Reshaping an antibody against a four-helix bundle

The target is a four-helix bundle protein from the Parcubacteria group: MRKLYIYVYTIGNKLPKRDKLGIHNYIEKEFLQAFSFLINASLEPKSEKVTSVKKARLQIETLKQLFRTEYEIKVITEKAYLNIELKLQEISKMTNGWLKYLQTQNPLNQN

The starting binder is an antibody Fv with a heavy and a light variable domain: VH: EVQLVESGGGLIQPGGSLRLSCVVSGFNLSYFEMSWIRQAPGKGLEWVSVIGPAGITLYADSVKGRFTISRDSSQNTLYLQMNSLRAEDTAVYYCARFFNIPLAWGQGTLVTVSS VL: DIQMTQSPSPLSASVGDRVTITCQASQDISNDLNWYQQKPGKAPKLLIHDASKLQAGVPSRFSGSGSGTDFTFTISSLQPEDIATYYCQQDYRSRVTFGGGTKVEIK

A model of the two together, with the target as the first chain:
Amino acid sequence: MRKLYIYVYTIGNKLPKRDKLGIHNYIEKEFLQAFSFLINASLEPKSEKVTSVKKARLQIETLKQLFRTEYEIKVITEKAYLNIELKLQEISKMTNGWLKYLQTQNPLNQN
Amino acid sequence: EVQLVESGGGLIQPGGSLRLSCVVSGFNLSYFEMSWIRQAPGKGLEWVSVIGPAGITLYADSVKGRFTISRDSSQNTLYLQMNSLRAEDTAVYYCARFFNIPLAWGQGTLVTVSS
Amino acid sequence: DIQMTQSPSPLSASVGDRVTITCQASQDISNDLNWYQQKPGKAPKLLIHDASKLQAGVPSRFSGSGSGTDFTFTISSLQPEDIATYYCQQDYRSRVTFGGGTKVEIK
């Protein structure tokens, strides 16, 4: 999460003002919110983590759609989009696995 | 079968560095919060660090800024990079998974920091 | 941090005695407390999770009770193989913490 945010933020510095202050600014805000929910999940009691992880996962799926739109309107390159999408898929997989564990209260080992 | 196997401990001088490894089998560590716990000789158990899914990390105040927890999902391995080692860091270091039954501990690896 | 205060330490008892160890958390941790047995040179072994749930394969002479801040671990009839140090541990938060330990010895 942290490294991906830094990468996305750095892209913003290279964008025209319209795009930096428009869609890319909105994406940065949504990204920080997802990051904040994951930090909260790490700091919260075991019983409260499920809610924060669910909120983070919703924001991650929203980000996938927003970055696809940003690519489709030519704000970011195909190379940047594919790199971002790969990392978001990894994060989504890890957080979905974590949520499954948290919801079961007594999970068996996942192979 | 869930197994955690630590390695990389040894004798090091103060100010030195070591990297501990914990090879995990029986589960995918990427879906769990994974922890390092230490026990100084003749003393109790002390939490050192945790890494969660999505890479969020927490550290004990006594190691913050000197130790770095990380993982390699492709090798199913947890790491602890220990820098600027002090005599107080002398302990058996365990990797552990909490919150999931069965809870899992490694057998530990000894780190000795002395001149 | 959630401080775990464990007593007594140490403890001496005879074979067949009822042994009681208490653990007090500095804040409400619900029932998110585990009890471990540790023998010299070994990793801790889980005996009880969620304050009172006996781990599979653990003898029934071991038990736990409590919730909130006050927790109790009991060995109903001490056996020679129960010589060890016992720890309570909270997993209410990711920053897990342990009690100071209770070394149980046979008189």

The site is mostly helical. The heavy chain covers a hydrophobic patch at target F35, L38 and I39, along with the surface around M94, W98 and Y101. The light chain meets the target's S42 to K46 stretch, and both chains reach K49. Numbering is sequential along each chain, and antibody residues are marked heavy or light.

Every structure and outcome here is a model's prediction, untested by experiment. Each step is compared with the parent sequence, meaning the best design up to that point.

Does heavy F27L + heavy E33K make this binder stickier to the target? Prediction: No, much less sticky. The model cannot place the variant reliably. In the parent, heavy E33 forms a salt bridge with target K49 and rests against W98, while heavy F27 makes no lasting contact. Putting one lysine opposite another is the likely problem, though the loss of F27 could also disturb its loop.

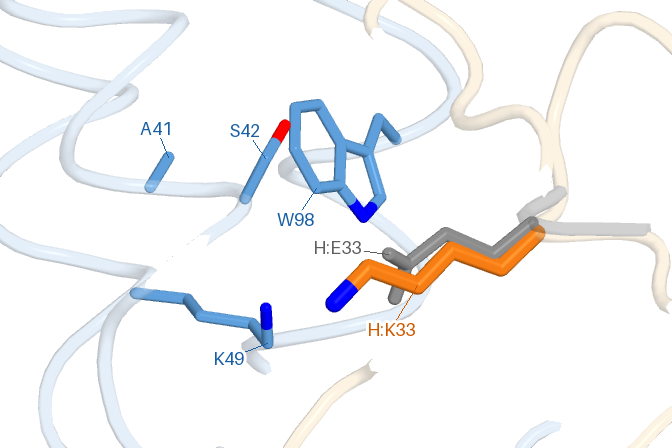
Heavy E33K, overlaid on the parent's pose near target K49 and W98, with the old side chain gray, the new one orange and target residues blue. Here and below, any dashes link polar atoms that lie close in one sampled model; the text follows the consensus of the predictions, so the two can differ.

Tighter or looser binding after heavy N100D + heavy I101R? Prediction: Looser, with an uncertain pose. Heavy N100 only grazes target Y101, and heavy I101 has no steady partner. These sparse contacts do not explain the loss, although two new charges could unsettle the CDR-H3 loop.

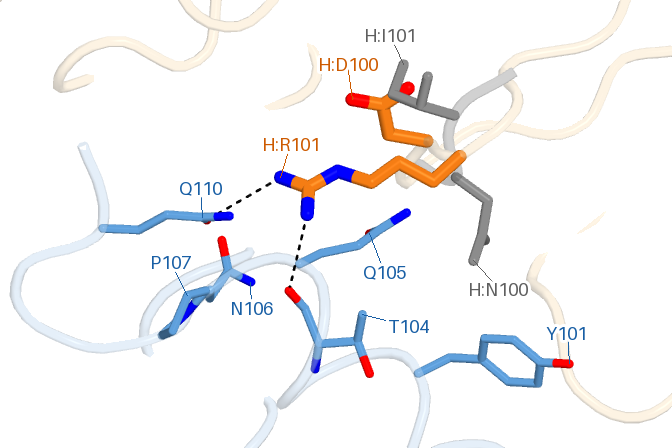
Heavy N100D + heavy I101R, with target Y101, Q105 and P107.

In what direction, if any, would heavy I56F + heavy I101L move binding to the target? Prediction: Sharply downward. No dependable pose emerges. Heavy I56 nestles among target F35, L38, I39 and S42, whereas heavy I101 contributes no regular contact. Phenylalanine is also hydrophobic, so the patch may care about shape as well as greasiness.

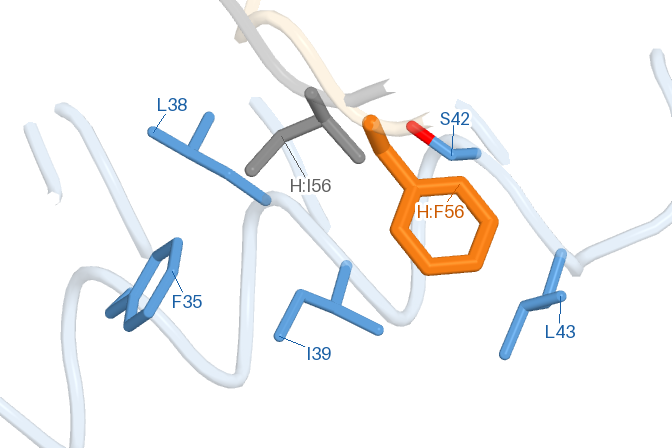
Heavy I56F beside target F35, L38, I39 and S42.

Does heavy R97K + heavy I101T + light S94D make the antibody stickier? Prediction: No, far less sticky, and its placement is unclear. Neither heavy residue holds on to the target in the parent, but light S94 hydrogen-bonds to the target's S42 backbone and to K49. Aspartate might seem a good partner for lysine, yet it cannot donate a hydrogen bond as serine does. The heavy substitutions may share the blame.

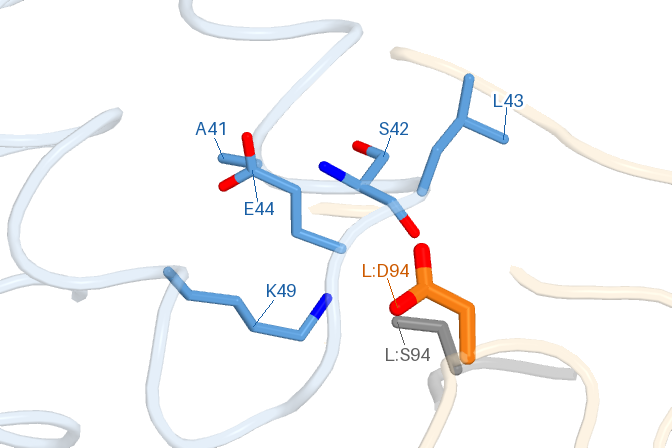
Light S94D, overlaid on the parent's pose near target S42 and K49.

Tighter or looser after heavy A54Y + heavy I56M + heavy P102T? Prediction: Much looser. The model settles on no trustworthy arrangement. Heavy A54 and I56 both lie against target L38, so a bulky ring and a flexible methionine may spoil a close fit. Replacing heavy P102, which has no stable target contact, could also relax CDR-H3.

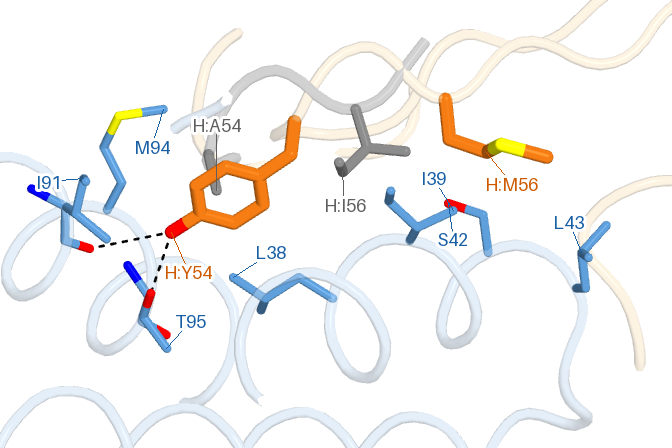
Heavy A54Y + heavy I56M, with target L38, I39, S42 and M94.

Which way, if any, would heavy P102A + light R93N move binding? Prediction: Steeply downward, again without a reliable pose. Light R93 lies along target P45 and hydrogen-bonds to the L43 backbone, and asparagine may be too short to do both. Heavy P102 also changes, so altered loop shape is another possibility.

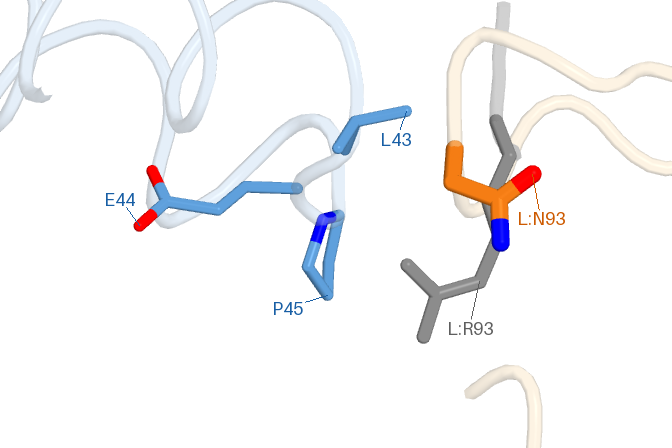
Light R93N next to target L43, E44 and P45.

Does heavy Y31H + heavy E33R make this binder stickier? Prediction: No, far less sticky. The pose is unresolved. Heavy Y31 spreads across target K93, M94 and G97, and histidine offers a smaller, more polar ring. Arginine at heavy 33 meanwhile points a positive charge toward target K49. Both charge reversals here accompany large losses, suggesting that the acid matters, though neither is tested alone.

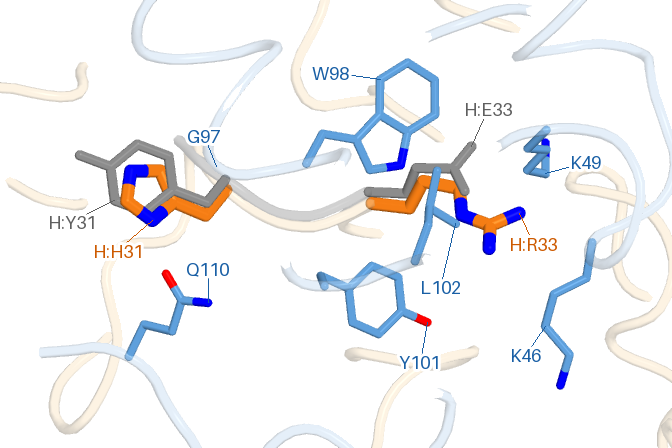
Heavy E33R + heavy Y31H, overlaid on the parent's pose near target K49, G97, W98 and Y101.

Tighter or looser binding after heavy S30G + light D32N + light Y92K? Prediction: Tighter. This becomes the parent sequence. Light N32 trades a salt bridge with target K46 for a hydrogen bond, and light D50 loses its bridge to the same lysine. Light K92 keeps the tyrosine's contact with target P45 and its backbone hydrogen bond to K46, while heavy G30 retreats to a faint touch on target M94.

The contacts give no obvious source for the gain. They do suggest that target K46 has no need for so many acids around it.

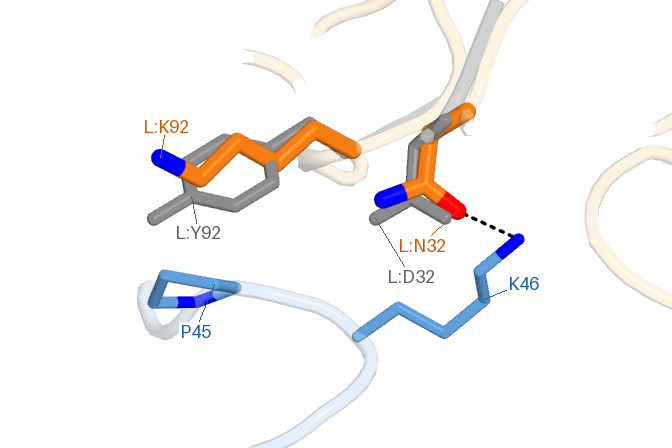
Light Y92K + light D32N beside target P45 and K46.

In what direction would heavy F32Y + light D50E move binding, if at all? Prediction: Strongly downward. Heavy Y32 still leans on target Y101, and light E50 brushes target Q105 where aspartate brushed K46. A backbone hydrogen bond that the parent makes between heavy A54 and target M1 disappears. These modest shifts hardly account for so large a drop from two conservative substitutions.

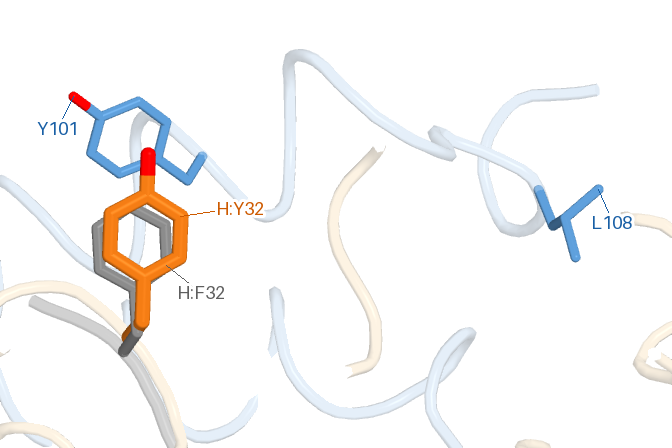
Heavy F32Y with target Y101 and L108.

Does heavy I56L + heavy N100G + heavy I101G make the antibody stickier? Prediction: No, much less sticky, and the model is unsure where it sits. Leucine branches differently from isoleucine and may fit the target's F35, L38 and I39 patch less well. The glycines remove heavy N100's slight touch on target Y101 and heavy I101's contact with P107 in this parent. They may also leave CDR-H3 too flexible.

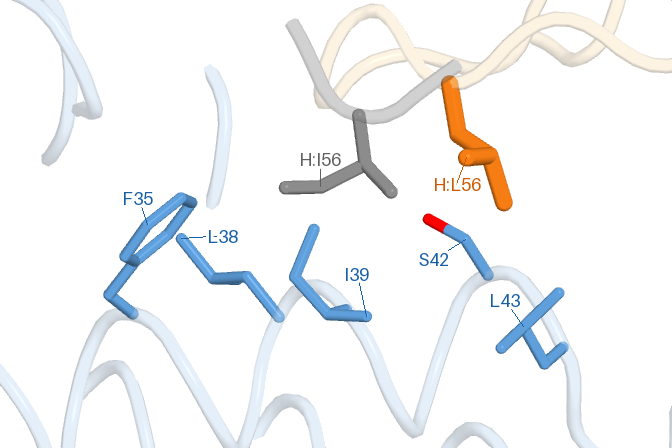
Heavy I56L among target F35, L38, I39 and S42.

Tighter or looser after heavy G52V + light N32P? Prediction: Tighter. Both substitutions carry forward. Glycine at heavy 52 had no steady contact, but valine reaches target S42 and W98, plausibly filling a gap. Heavy F99 also gains a backbone hydrogen bond to target K46 and rests against K49.

Light P32 lets go of target K46, light D91 loses its salt bridge there, and the heavy A54 bond to target M1 goes too. The new contacts appear to outweigh these losses.

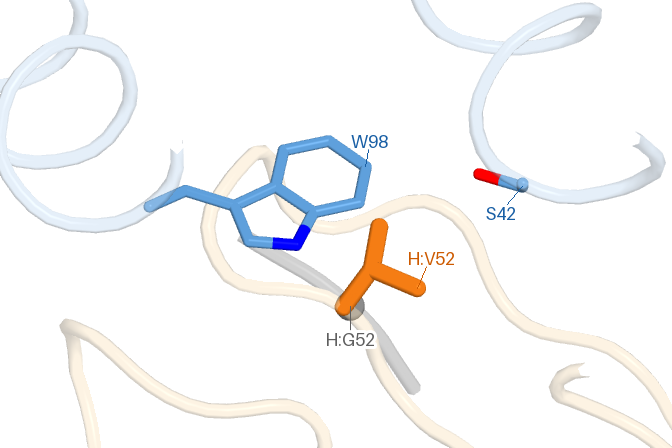
Heavy G52V beside target S42 and W98.

Where, if anywhere, would heavy F99Q + light K92G move binding? Prediction: Upward, giving a new parent sequence. Heavy Q99 exchanges phenylalanine's contacts with target K46 and K49 for a hydrogen bond to W98 and contact with L102. Light G92 loses touch with target P45 but retains the backbone bond to K46, which needs no side chain.

Light D91 recovers its salt bridge to target K46, while light R93 loses its bond to the L43 backbone. Glutamine's mix of reach and polarity may suit this spot, but the credit cannot be divided.

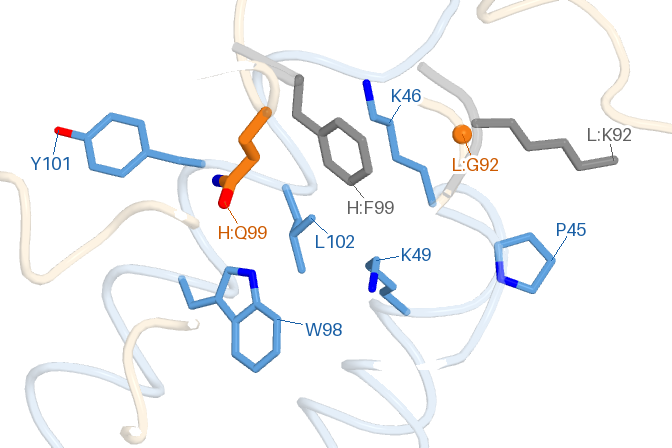
Heavy F99Q + light K92G, with target P45, K46, W98 and L102.

Does heavy A54Y + heavy I56Y make this binder stickier? Prediction: No, far less sticky. No convincing pose is found. Alanine and isoleucine already sit against target L38 and its neighborhood, and two large rings probably crowd the patch.

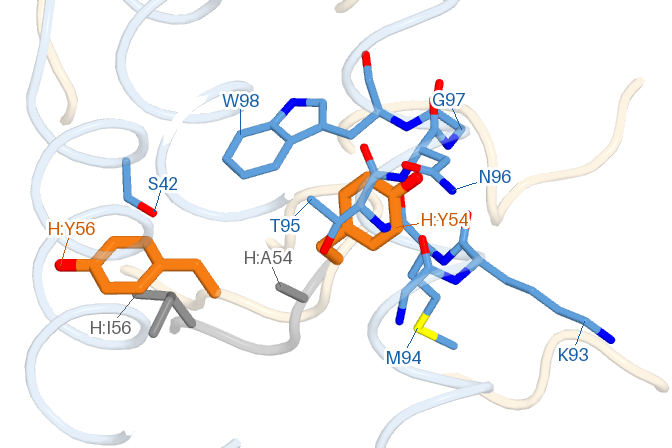
Heavy A54Y + heavy I56Y, overlaid on the parent's pose near target S42, M94 and W98.

Tighter or looser binding after heavy I56Y + heavy N100D? Prediction: Much looser, with the placement in doubt. Heavy N100 now hydrogen-bonds to the target's Y101 backbone and lies against Y101 and Q105. Aspartate lacks the amide that can donate such a bond, and tyrosine again displaces heavy I56 from its hydrophobic patch. Either could be costly.

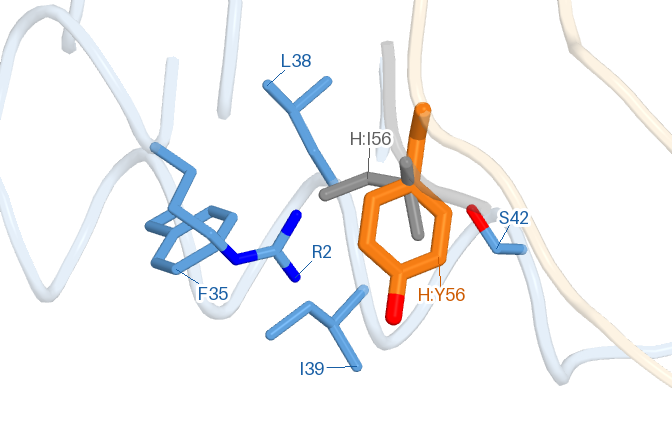
Heavy I56Y, overlaid on the parent's pose near target F35, L38, I39 and S42.

In what direction, if any, would light D91N + light G92Y move binding? Prediction: Upward. This pair joins the parent sequence. Light N91 holds target K46 with a hydrogen bond in place of the salt bridge. Light 92 returns to its original tyrosine, restoring contact with target P45 and keeping the backbone bond to K46.

Light R93 regains its bond to the target's L43 backbone, and heavy V52 renews contact with S42. A better-seated CDR-L3 loop is a plausible explanation.

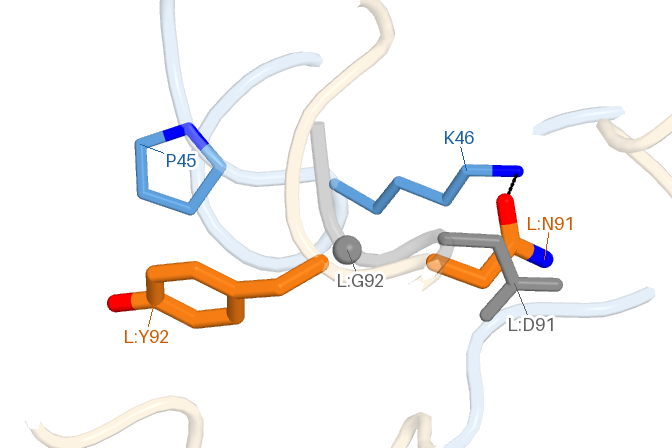
Light G92Y + light D91N beside target P45 and K46.

Does heavy G30Y + heavy F32R make the antibody stickier? Prediction: No, less sticky. Heavy Y30 makes fuller contact with target M94, and heavy R32 still lies against Y101, but heavy Q99 loses L102. The added contact does not pay off. Perhaps heavy 32 prefers a nonpolar ring, which would also fit the earlier tyrosine result.

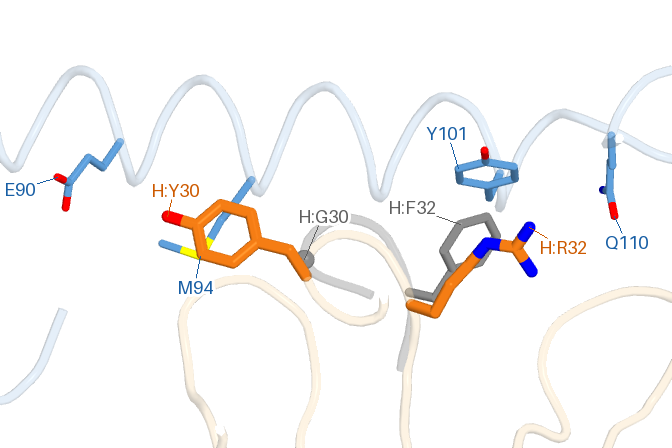
Heavy F32R + heavy G30Y, with target E90, M94 and Y101.

Tighter or looser after heavy V52T + heavy I56L? Prediction: Looser. Heavy T52 keeps valine's contacts and adds a hydrogen bond to target S42. Heavy L56, however, leaves target F35, L38 and I39 and touches only S42 and L43. Heavy Y31 also loses target K93, and heavy E33 loses its packing and hydrogen bond with W98. One new polar contact seems poor compensation for slipping off the hydrophobic patch.

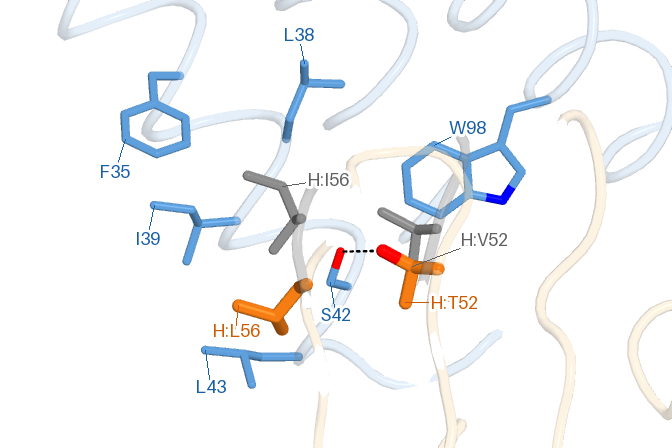
Heavy I56L + heavy V52T, with target F35, L38, I39, S42 and W98.

The best design overall is the one reached with light D91N + light G92Y: VH: EVQLVESGGGLIQPGGSLRLSCVVSGFNLGYFEMSWIRQAPGKGLEWVSVIVPAGITLYADSVKGRFTISRDSSQNTLYLQMNSLRAEDTAVYYCARFQNIPLAWGQGTLVTVSS VL: DIQMTQSPSPLSASVGDRVTITCQASQDISNPLNWYQQKPGKAPKLLIHDASKLQAGVPSRFSGSGSGTDFTFTISSLQPEDIATYYCQQNYRSRVTFGGGTKVEIK

Relative to the start, it carries heavy S30G + heavy G52V + heavy F99Q + light D32P + light D91N. It is predicted to bind far better, and its interface is modelled with confidence.

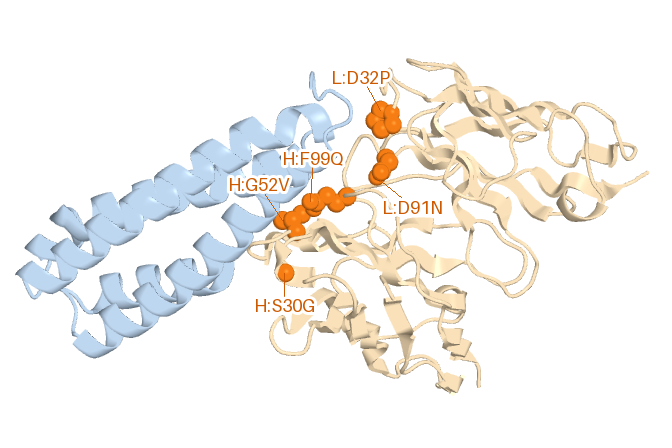
The final complex, with the target pale blue, the binder pale orange and side chains that differ from the start shown as orange spheres.

So what does this target want? On the heavy chain, the predictions favor compact hydrophobic residues: I56 against target F35, L38 and I39, A54 against L38, and V52 and P53 against W98. They favor aromatic heavy Y31 and F32 around target M94 and Y101, and acidic heavy E33 opposite K49. In CDR-H3, neutral amides suit the site, with heavy Q99 reaching target L102 and heavy N100 bonding to the Y101 backbone.

On the light chain, the favored arrangement is N91, Y92, R93 and S94, which follows target S42 to K46 using hydrogen bonds and contact with P45. Target K46 appears content with neutral partners, since the best design makes no salt bridge to it.

The predictions argue against positive charge at heavy 33, bulky rings at heavy 54, aspartate at heavy 100 or light 94, and shortening light R93. Every variant replacing heavy I56 fares worse, even with leucine. Because substitutions always come in groups here, these preferences remain inferences, best supported where the same pattern repeats.